Mutating an antibody Fv against a protein kinase domain-containing protein from fabids

Target, the protein kinase domain-containing protein or a part of it (residues written without a prefix): MEMNENCDVYSFGVVTLEVIMGKHPGDLISLLSSSSSSSATTSTAHGILLKDVLDQRLEPPRNQVARIVASVAKLAFACLETNPQSRPTMQQISRELSIKRSPLSEMFGEITLGQLLV

Starting Fv (heavy and light chain residues prefixed H: and L:, numbered sequentially along each chain): VH: QVQLVQSGAEVKKPGASVKVSCKASGYTLISFAIHWVRQAPGQGLEWMGRIYPNSGNTKYAPRLQDRVTMTRDTSTSTVYMELSSLRSEDTAVYYCARWDNLTESLDYWGQGTTVTVSS VL: DVVMTQSPLSLPVTLGQPASISCKSSQSLDDDDYLALLNWFQQRPGQSPRRLIYEVSIRASGVPDRFSGSGSGTDFTLKISRVEAEDVGVYYCMQTSHEPYTFGQGTRLEIK

Co-folded model of the target and the binder:
Amino acid sequence: MEMNENCDVYSFGVVTLEVIMGKHPGDLISLLSSSSSSSATTSTAHGILLKDVLDQRLEPPRNQVARIVASVAKLAFACLETNPQSRPTMQQISRELSIKRSPLSEMFGEITLGQLLV
Amino acid sequence: QVQLVQSGAEVKKPGASVKVSCKASGYTLISFAIHWVRQAPGQGLEWMGRIYPNSGNTKYAPRLQDRVTMTRDTSTSTVYMELSSLRSEDTAVYYCARWDNLTESLDYWGQGTTVTVSS
Amino acid sequence: DVVMTQSPLSLPVTLGQPASISCKSSQSLDDDDYLALLNWFQQRPGQSPRRLIYEVSIRASGVPDRFSGSGSGTDFTLKISRVEAEDVGVYYCMQTSHEPYTFGQGTRLEIK
């Protein structure tokens, strides 16, 4: 059975979130899916801080690790887009992860899920 | 469409205070920091500071930190900038602008609010 | 504070010709660990500023490819390959590498 590239991309998104959160992301995905269709619910969920959904058993990421976590989280949410045609390809994901960028400042603690869903 | 709509023009006397509002629409206010930047007549732009509407955390430019206060009302999707002890050199157009932590830059700007300080 | 100095302050250009605006910082905006956070904004007559470029050279969404940014350290450049009538306005560089964030004094681009 051949896997659809769009299904592979979605599965990558789910696994990636699970790794950075330290738990299955189903509740979060459900919350954000509902929120994207409603303005009131959208405003509450989009204010959730990225640092607060990460695996809390680990120390908060810093500098270059913080950049990587933020970039990976943004890509993961893009992979979970309900419209499969809106999802990145695996080649685009690989290219985006290869781009070298400066370490994130201490503003990592202010990154919201709303910023990542654009 | 992301929009930042600011309150109308103000005329103030020296020593008074002014409070400018910035209402966000087309996105969720608490997701992004809002920065304030002003532009005196015939002059360039000056960064005043920022508020993170989610937490209410603020940071102000050192030149202004004794006189500027930024607040928010998340129920109306609005942030505010208040500047006290006004002087003639505070005459400027005041802008709110949205900050994107991922690009570390200002991506959308309000239309500006003219504040005139004269006796 | 980091002082940002633009040149020229006034730039008359013939339609269809290139334009180049310089922005110099009083101290380096990058180092071994961090890339420069240098931005360019356009302010058309009677309008608020609009983001053109962030991180020195990355065009913002919707910005035509005739705009390009380059530079490092203390020296940065905005180029317009072929000036169009809609490009009239004032151009500002802004650094966000060091607090407080600071802007250049602006370059007024005009069609002659």
């Amino acid at each position: 059975m051949e896997m659809n590239e769009n299904c592979d991309v979605y599965s990558f998104g789910v696994v990636t979130l699970e790794v950075i959160m330290g738990k299955h992301p189903g509740d979060l995905i459900s919350l954000l899916s509902s929120s994207s269709s409603s303005s009131a619910t959208t405003s509450t969920a989009h204010g959730i801080l990225l640092k607060d959904v990460l695996d809390q058993r680990l120390e908060p990421p810093r500098n270059q690790v913080a950049r990587i976590v933020a970039s990976v989280a943004k890509l993961a949410f893009a992979c979970l887009e309900t419209n499969p045609q809106s999802r990145p390809t695996m080649q685009q994901i690989s290219r985006e992860l290869s781009i070298k960028r400066s370490p994130l400042s201490e503003m990592f603690g202010e990154i919201t899920l709303g910023q990542l869903l654009v | 469409q992301v929009q930042l709509v600011q309150s109308g023009a103000e005329v103030k006397k020296p020593g008074a205070s002014v409070k400018v509002s910035c209402k966000a629409s087309g996105y969720t206010l608490i997701s992004f920091a809002i920065h304030w930047v002003r532009q005196a007549p015939g002059q360039g732009l000056e960064w005043m500071g920022r508020i993170y509407p989610n937490s209410g955390n603020t940071k102000y430019a050192p030149r202004l930190q004794d006189r500027v206060t930024m607040t928010r009302d998340t129920s109306t999707s609005t942030v505010y900038m208040e500047l006290s002890s006004l002087r003639s050199e505070d005459t400027a157009v005041y802008y709110c602008a949205r900050w994107d932590n991922l690009t570390e830059s200002l991506d959308y700007w309000g239309q500006g609010t003219t504040v005139t300080v004269s006796s | 504070d980091v002082v940002m100095t633009q040149s020229p302050l006034s730039l008359p250009v013939t339609l269809g010709q290139p334009a180049s605006i310089s922005c110099k910082s009083s101290q380096s905006l990058d180092d071994d660990d961090y890339l420069a956070l240098l931005n360019w904004f356009q302010q058309r007559p009677g309008q608020s500023p609009r983001r053109l470029i962030y991180e020195v050279s990355i065009r913002a969404s919707g910005v035509p490819d005739r705009f390009s940014g380059s530079g490092s350290g203390t020296d940065f450049t905005l180029k317009i390959s072929r000036v169009e009538a809609e490009d009239v306005g004032v151009y500002y560089c802004m650094q966000t590498s060091h607090e407080p964030y600071t802007f250049g004094q602006g370059t007024r681009l005009e069609i002659k």

All structures and all effects on binding were predicted by computer rather than measured.

The first step made the mutations H:T28S/H:S31A in the starting Fv, and predicted binding was stronger. In CDR-H1, H:T28 had rested against the target's S43 and H46. The smaller serine stayed against H46, reached T41 and formed a hydrogen bond to the S43 backbone. H:A31 gave up the serine's bond to the H46 backbone but retained the main-chain bonds to T112 and Q115, suggesting that the hydroxyl was dispensable. The H:N101 backbone also gained a bond to Q115. This variant became the reference, the best design so far and the basis for further mutation.

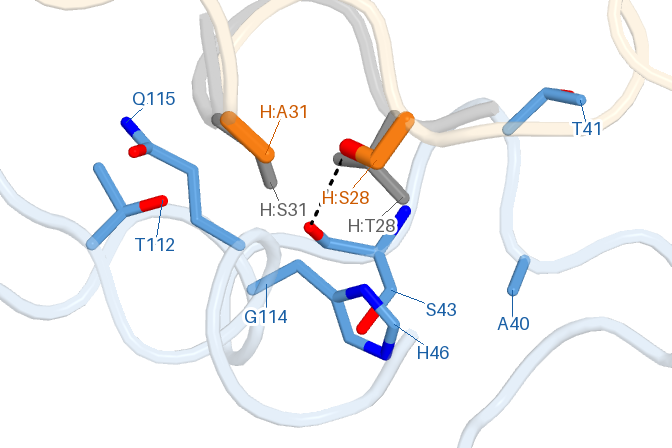
H:T28S/H:S31A near S43, H46, T112 and Q115, with old side chains in gray, new ones in orange and target residues in blue. These views use one predicted model apiece and draw its polar contacts as dashes; the text counts only contacts that most of the models share.

With H:S28M/L:L35Q in step two, the modelled interaction became much weaker. Methionine still lay against H46, but had no hydroxyl to offer the S43 backbone. In CDR-L1, glutamine exchanged the leucine's packing against K100 and R101, and its backbone bond to S102, for a main-chain bond with K100. H:N101 also lost its hold on Q115, so the disturbance apparently spread beyond the mutated sites.

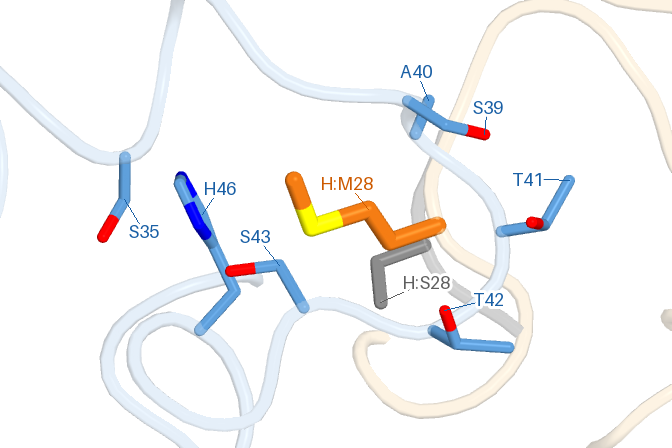
H:S28M beside target residues T41, S43 and H46.

Step three tested H:F32H/H:N101S, which lowered predicted affinity. H:F32 had covered Q115 and V118, whereas histidine reached only Q115. In CDR-H3, serine preserved a side-chain hydrogen bond to Q115 but lost the asparagine's backbone bond and its packing against M107 and Q115. Both replacements were smaller, and probably covered this surface less well.

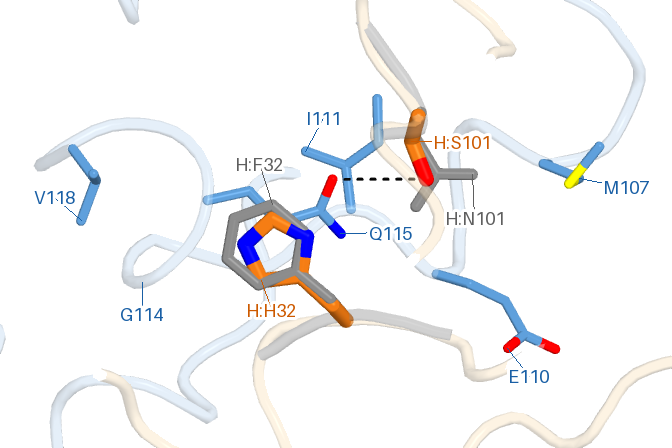
H:F32H/H:N101S with M107, Q115 and V118 of the target.

The variant of step four, H:N54L/L:I58Y, was predicted to bind far more weakly. It could not be placed reliably on the target, leaving only the old contacts as evidence. H:N54 in CDR-H2 had hydrogen-bonded to the G47 backbone, which a leucine side chain cannot do. L:I58 in CDR-L2 had just grazed I99 and R101, where tyrosine may have been too bulky.

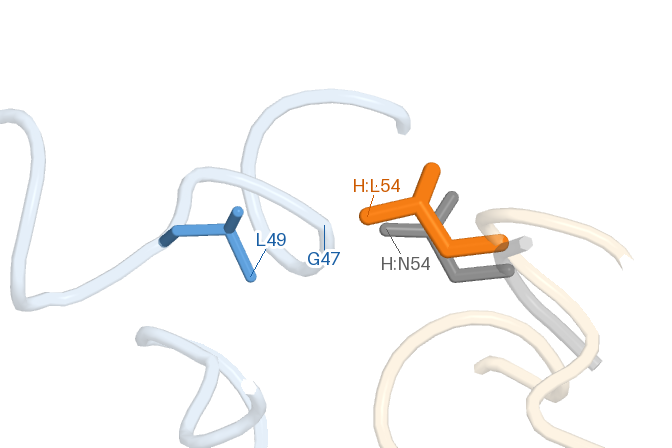
H:N54L next to target residues G47 and L49.

Step five introduced L:Y34I/L:E55K, and predicted binding was much weaker, with no dependable model of the complex. L:Y34 in CDR-L1 had lain against P103, while L:E55 in CDR-L2 had formed salt bridges with R67 and R101. Lysine would put a positive charge beside those arginines, a likely source of repulsion, although removing the ring from the proline could also have mattered.

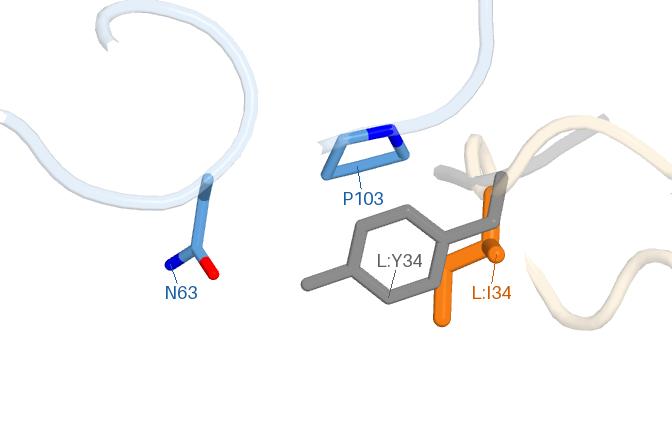
L:Y34I near N63 and P103, with the variant laid onto the reference pose.

In step six, H:I30N/H:E104Y made the modelled interaction stronger. H:I30 in CDR-H1 had touched T44 and G47; asparagine instead hydrogen-bonded to the S43 backbone. In CDR-H3, tyrosine surrendered the glutamate's salt bridge with R67, but kept contact with M107, added L104 and bonded to the P103 backbone. H:S28 gained a bond to S43, and L:E55 one to the S102 backbone. Together these gains seemed to outweigh the lost charge pair, and both mutations entered the reference.

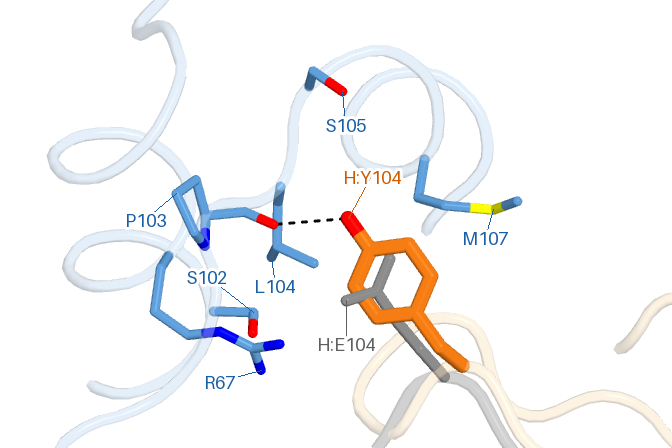
H:E104Y among target residues R67, P103, L104 and M107.

Step seven, H:F32T/H:L102Y, was far inferior by the score and left the binding arrangement uncertain. H:L102 in CDR-H3 had nestled against K74, I111 and L116 while its backbone bonded to R67 and R101. A longer side chain ending in a hydroxyl may have fitted poorly there, and threonine was probably too small to replace H:F32 over Q115 and V118.

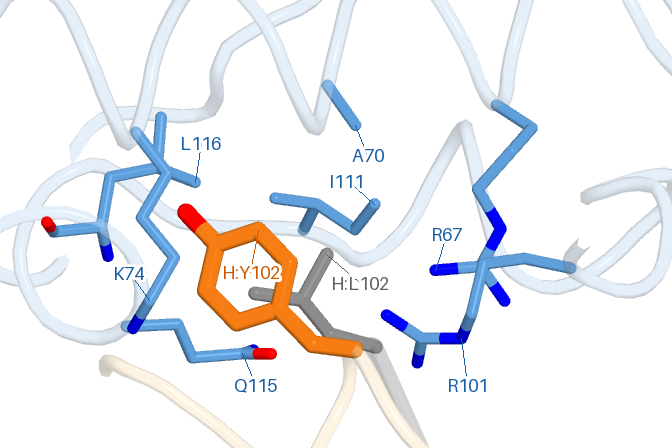
H:L102Y superimposed on the reference pose, near R67, K74, R101, I111 and L116.

After H:N101I/L:Y101F in step eight, predicted affinity was much lower. Isoleucine remained against M107 and E110 and kept the backbone bond to Q115, but could not reproduce the asparagine's side-chain bond to that residue. L:Y101 in CDR-L3 had only brushed M107, and phenylalanine made no lasting contact. The missing amide was a plausible cause, though hydrogen bonds from H:S28 to S43 and from L:Y34 to N63 also disappeared.

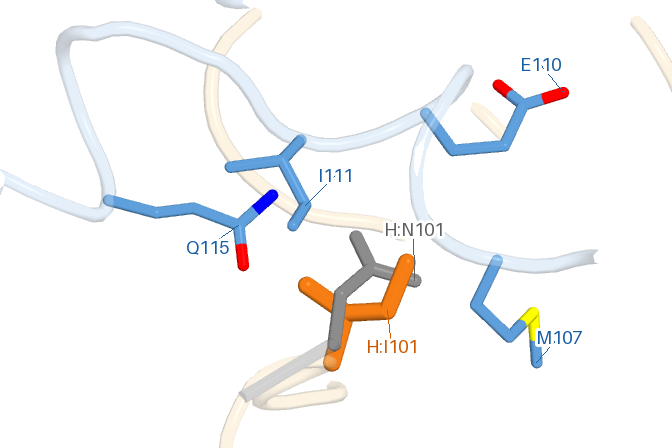
H:N101I facing target residues M107, E110, I111 and Q115.

Step nine combined H:Y104S/L:L35D, and the Fv was predicted to bind much more weakly. Serine hydrogen-bonded to S105 but abandoned the tyrosine's contacts with P103, L104 and M107. Aspartate replaced the leucine's packing with a salt bridge to K100. H:W99 and H:N101 also came away from M107, suggesting that new polar contacts, here and in CDR-H2, were poor compensation for uncovering this methionine.

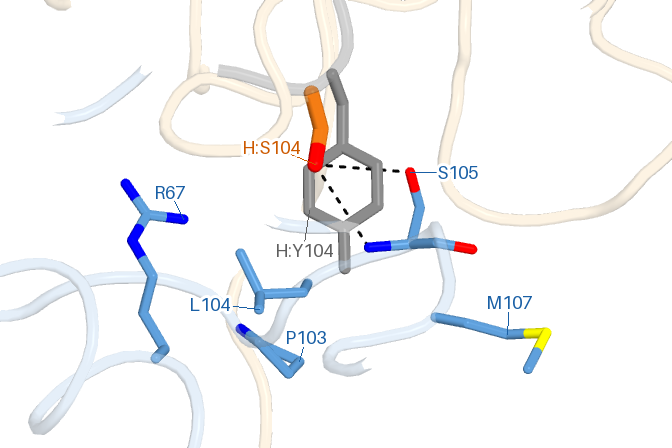
H:Y104S alongside P103, L104, S105 and M107 of the target.

Step ten changed the same positions with H:Y104V/L:L35G, and predicted affinity was higher. Valine lost the bond to P103 but, unlike serine, kept a nonpolar surface against M107. Glycine retained only a faint contact with S102, while its neighbours L:D31 and L:Y34 gained packing against P103 and Q64, respectively. It may have let CDR-L1 settle differently, although neither mutation was tested alone. The pair was carried forward in the new reference.

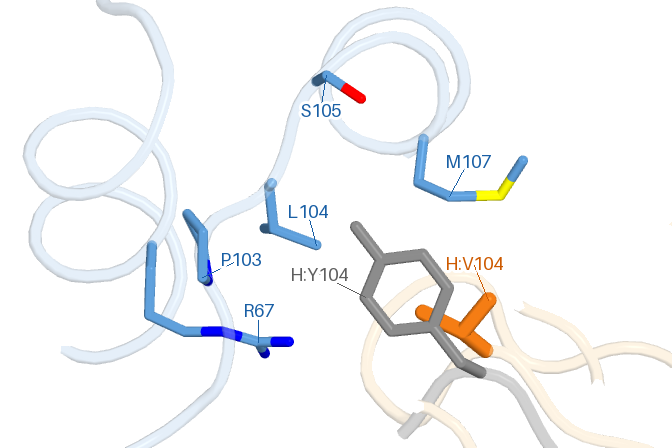
H:Y104V alongside P103, L104, S105 and M107 of the target.

With H:S28F/L:E55S in step eleven, the modelled interaction became far weaker, and no trustworthy complex emerged. H:S28 had hydrogen-bonded to the backbone of A40 and S43, a role ill suited to a large nonpolar ring. Serine at L:55 removed the charge that had paired with R67 and R101. Either loss could have accounted for the result.

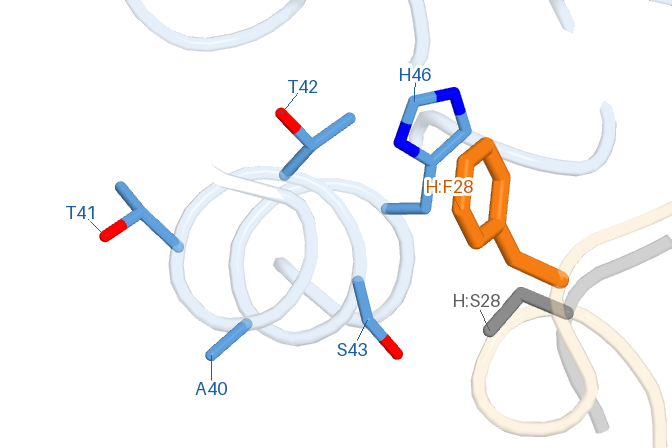
H:S28F near target residues A40, T41, S43 and H46.

Step twelve tried H:N101S/L:E55R, for which predicted binding was much weaker and the position of the Fv unresolved. Serine shortened a side chain that had touched M107, E110 and Q115, and arginine would have confronted R67 and R101 with their own charge. Lysine, serine and arginine at L:55 had now all accompanied large losses, pointing to a need for the acid, though each came with a second mutation.

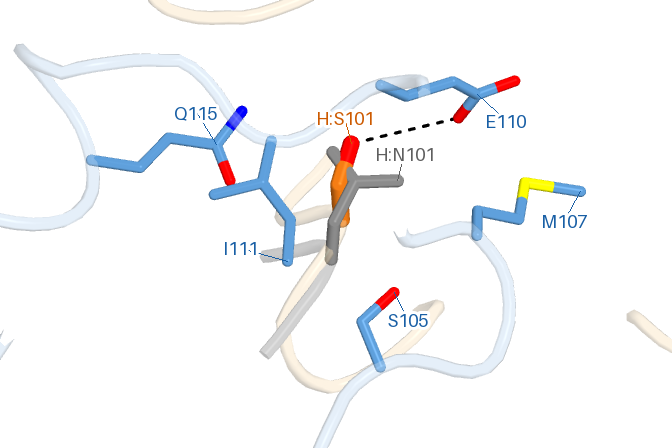
H:N101S with target residues M107, E110 and Q115.

In step thirteen, H:L102F/L:Y34F left predicted affinity about the same. H:F102 kept the backbone bond to R67 and packed against A70, S71, K74, R101 and L116, but lost the bond to R101 and the contacts with I111 and Q115. L:F34 stayed on P103, while H:N54 let go of G47. The H:102 site could evidently hold a ring, so the loss in step seven more likely reflected the tyrosine hydroxyl or H:F32T. The reference was retained.

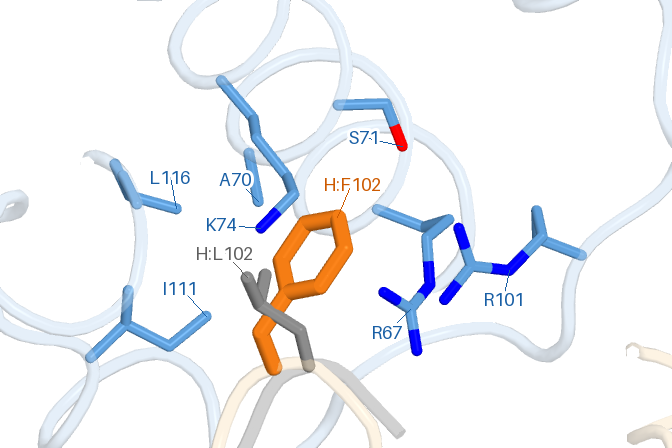
H:L102F surrounded by R67, A70, S71, K74, R101 and L116 of the target.

The variant of step fourteen, H:Y27F/L:A36Y, was roughly equal to the reference by the score. Both positions lay at the rim: before and after mutation, H:27 in CDR-H1 merely skimmed T41, as L:36 in CDR-L1 did S102. H:Y52 and H:N101 gained hydrogen bonds to E110 while L:Y34 left P103, changes that may have offset each other. Neither mutation was kept.

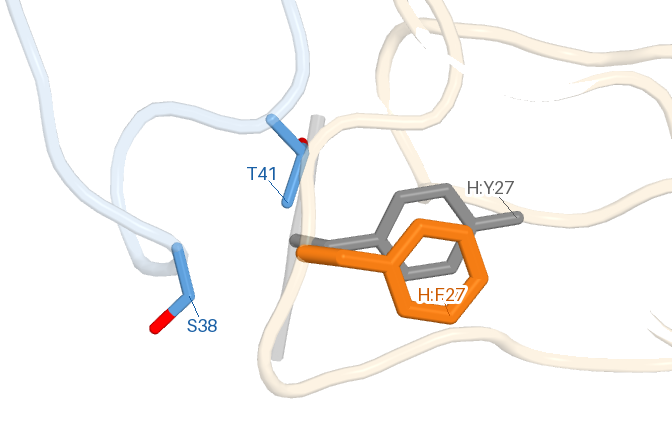
H:Y27F beside target residues S38 and T41.

Step fifteen made H:A31R/L:D31I, and the Fv was predicted to bind far more weakly, without a well-defined placement. H:A31 had sat against H46 and G114 with its backbone bonded to T112 and Q115, an approach probably too close to admit arginine. The light-chain mutation may also have disturbed the contact between L:D31 and P103.

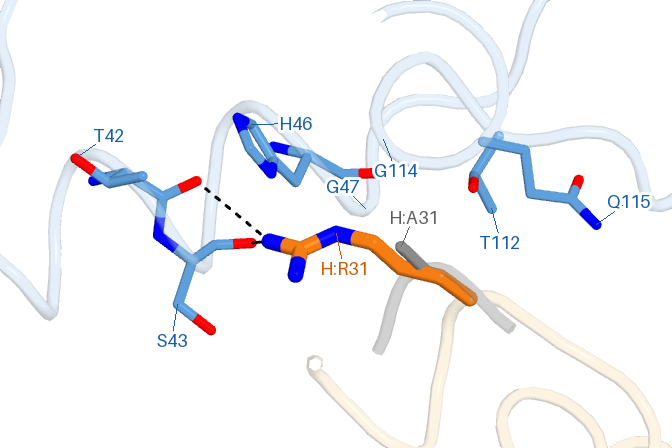
H:A31R among target residues H46, T112, G114 and Q115.

For H:A31G/H:L102E in step sixteen, predicted affinity was much lower, and the complex again could not be modelled reliably. Glycine removed the methyl group at a position that had touched H46 and G114. Glutamate would bring a charge to where leucine had met the nonpolar I111 and L116, presumably at a cost in lost hydration that the nearby basic residues could not repay.

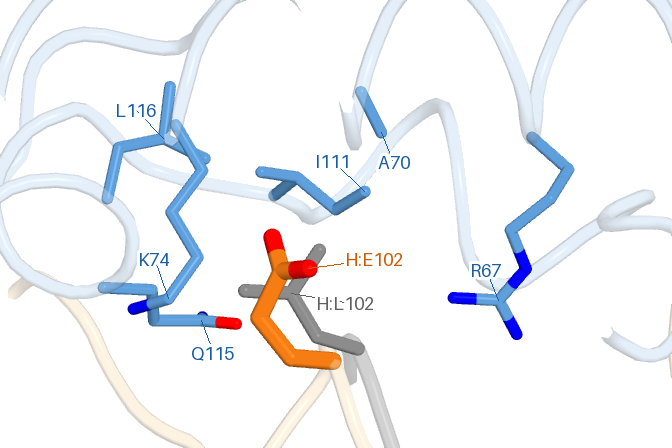
H:L102E overlaid on the reference pose, near R67, K74, I111 and L116.

The best design overall was the reference from step ten, carrying H:T28S/H:I30N/H:S31A/H:E104V/L:L35G. Its predicted binding was far stronger than that of the starting Fv, and its interface was modelled with confidence.

Final Fv: VH: QVQLVQSGAEVKKPGASVKVSCKASGYSLNAFAIHWVRQAPGQGLEWMGRIYPNSGNTKYAPRLQDRVTMTRDTSTSTVYMELSSLRSEDTAVYYCARWDNLTVSLDYWGQGTTVTVSS VL: DVVMTQSPLSLPVTLGQPASISCKSSQSLDDDDYGALLNWFQQRPGQSPRRLIYEVSIRASGVPDRFSGSGSGTDFTLKISRVEAEDVGVYYCMQTSHEPYTFGQGTRLEIK

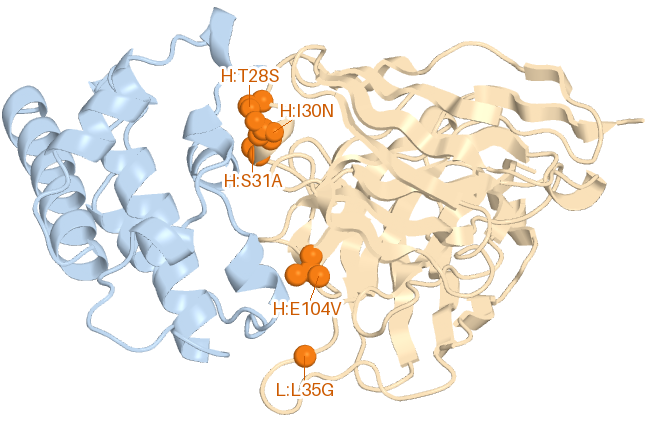
The final complex, with the target in pale blue, the Fv in pale orange and side chains that differ from the start as orange spheres.

Because mutations came in pairs, the preferences of single positions remained inferences. In CDR-H1, the predictions favored small residues close to the target: serine at H:28 to bond with the backbone of A40 and S43, and alanine at H:31 against H46 and G114. They also favored asparagine at H:30, phenylalanine at H:32 over Q115 and V118, and, in CDR-H2, asparagine at H:54 for the G47 backbone. In CDR-H3, they favored an amide at H:101 for Q115, leucine or phenylalanine at H:102 against L116, and a side chain such as valine at H:104 to cover M107. The light chain fared best with glutamate at L:55 facing R67 and R101, an aromatic ring at L:34 by P103, and glycine at L:35.

The predictions disfavored bulk at H:28 or H:31, smaller replacements for H:F32, loss of the H:101 amide, polar or charged groups at H:102, and removal or reversal of the charge at L:55. Extra salt bridges did not in themselves raise predicted affinity; the favored designs kept M107 covered, Q115 hydrogen-bonded and the target's arginines paired with an acid.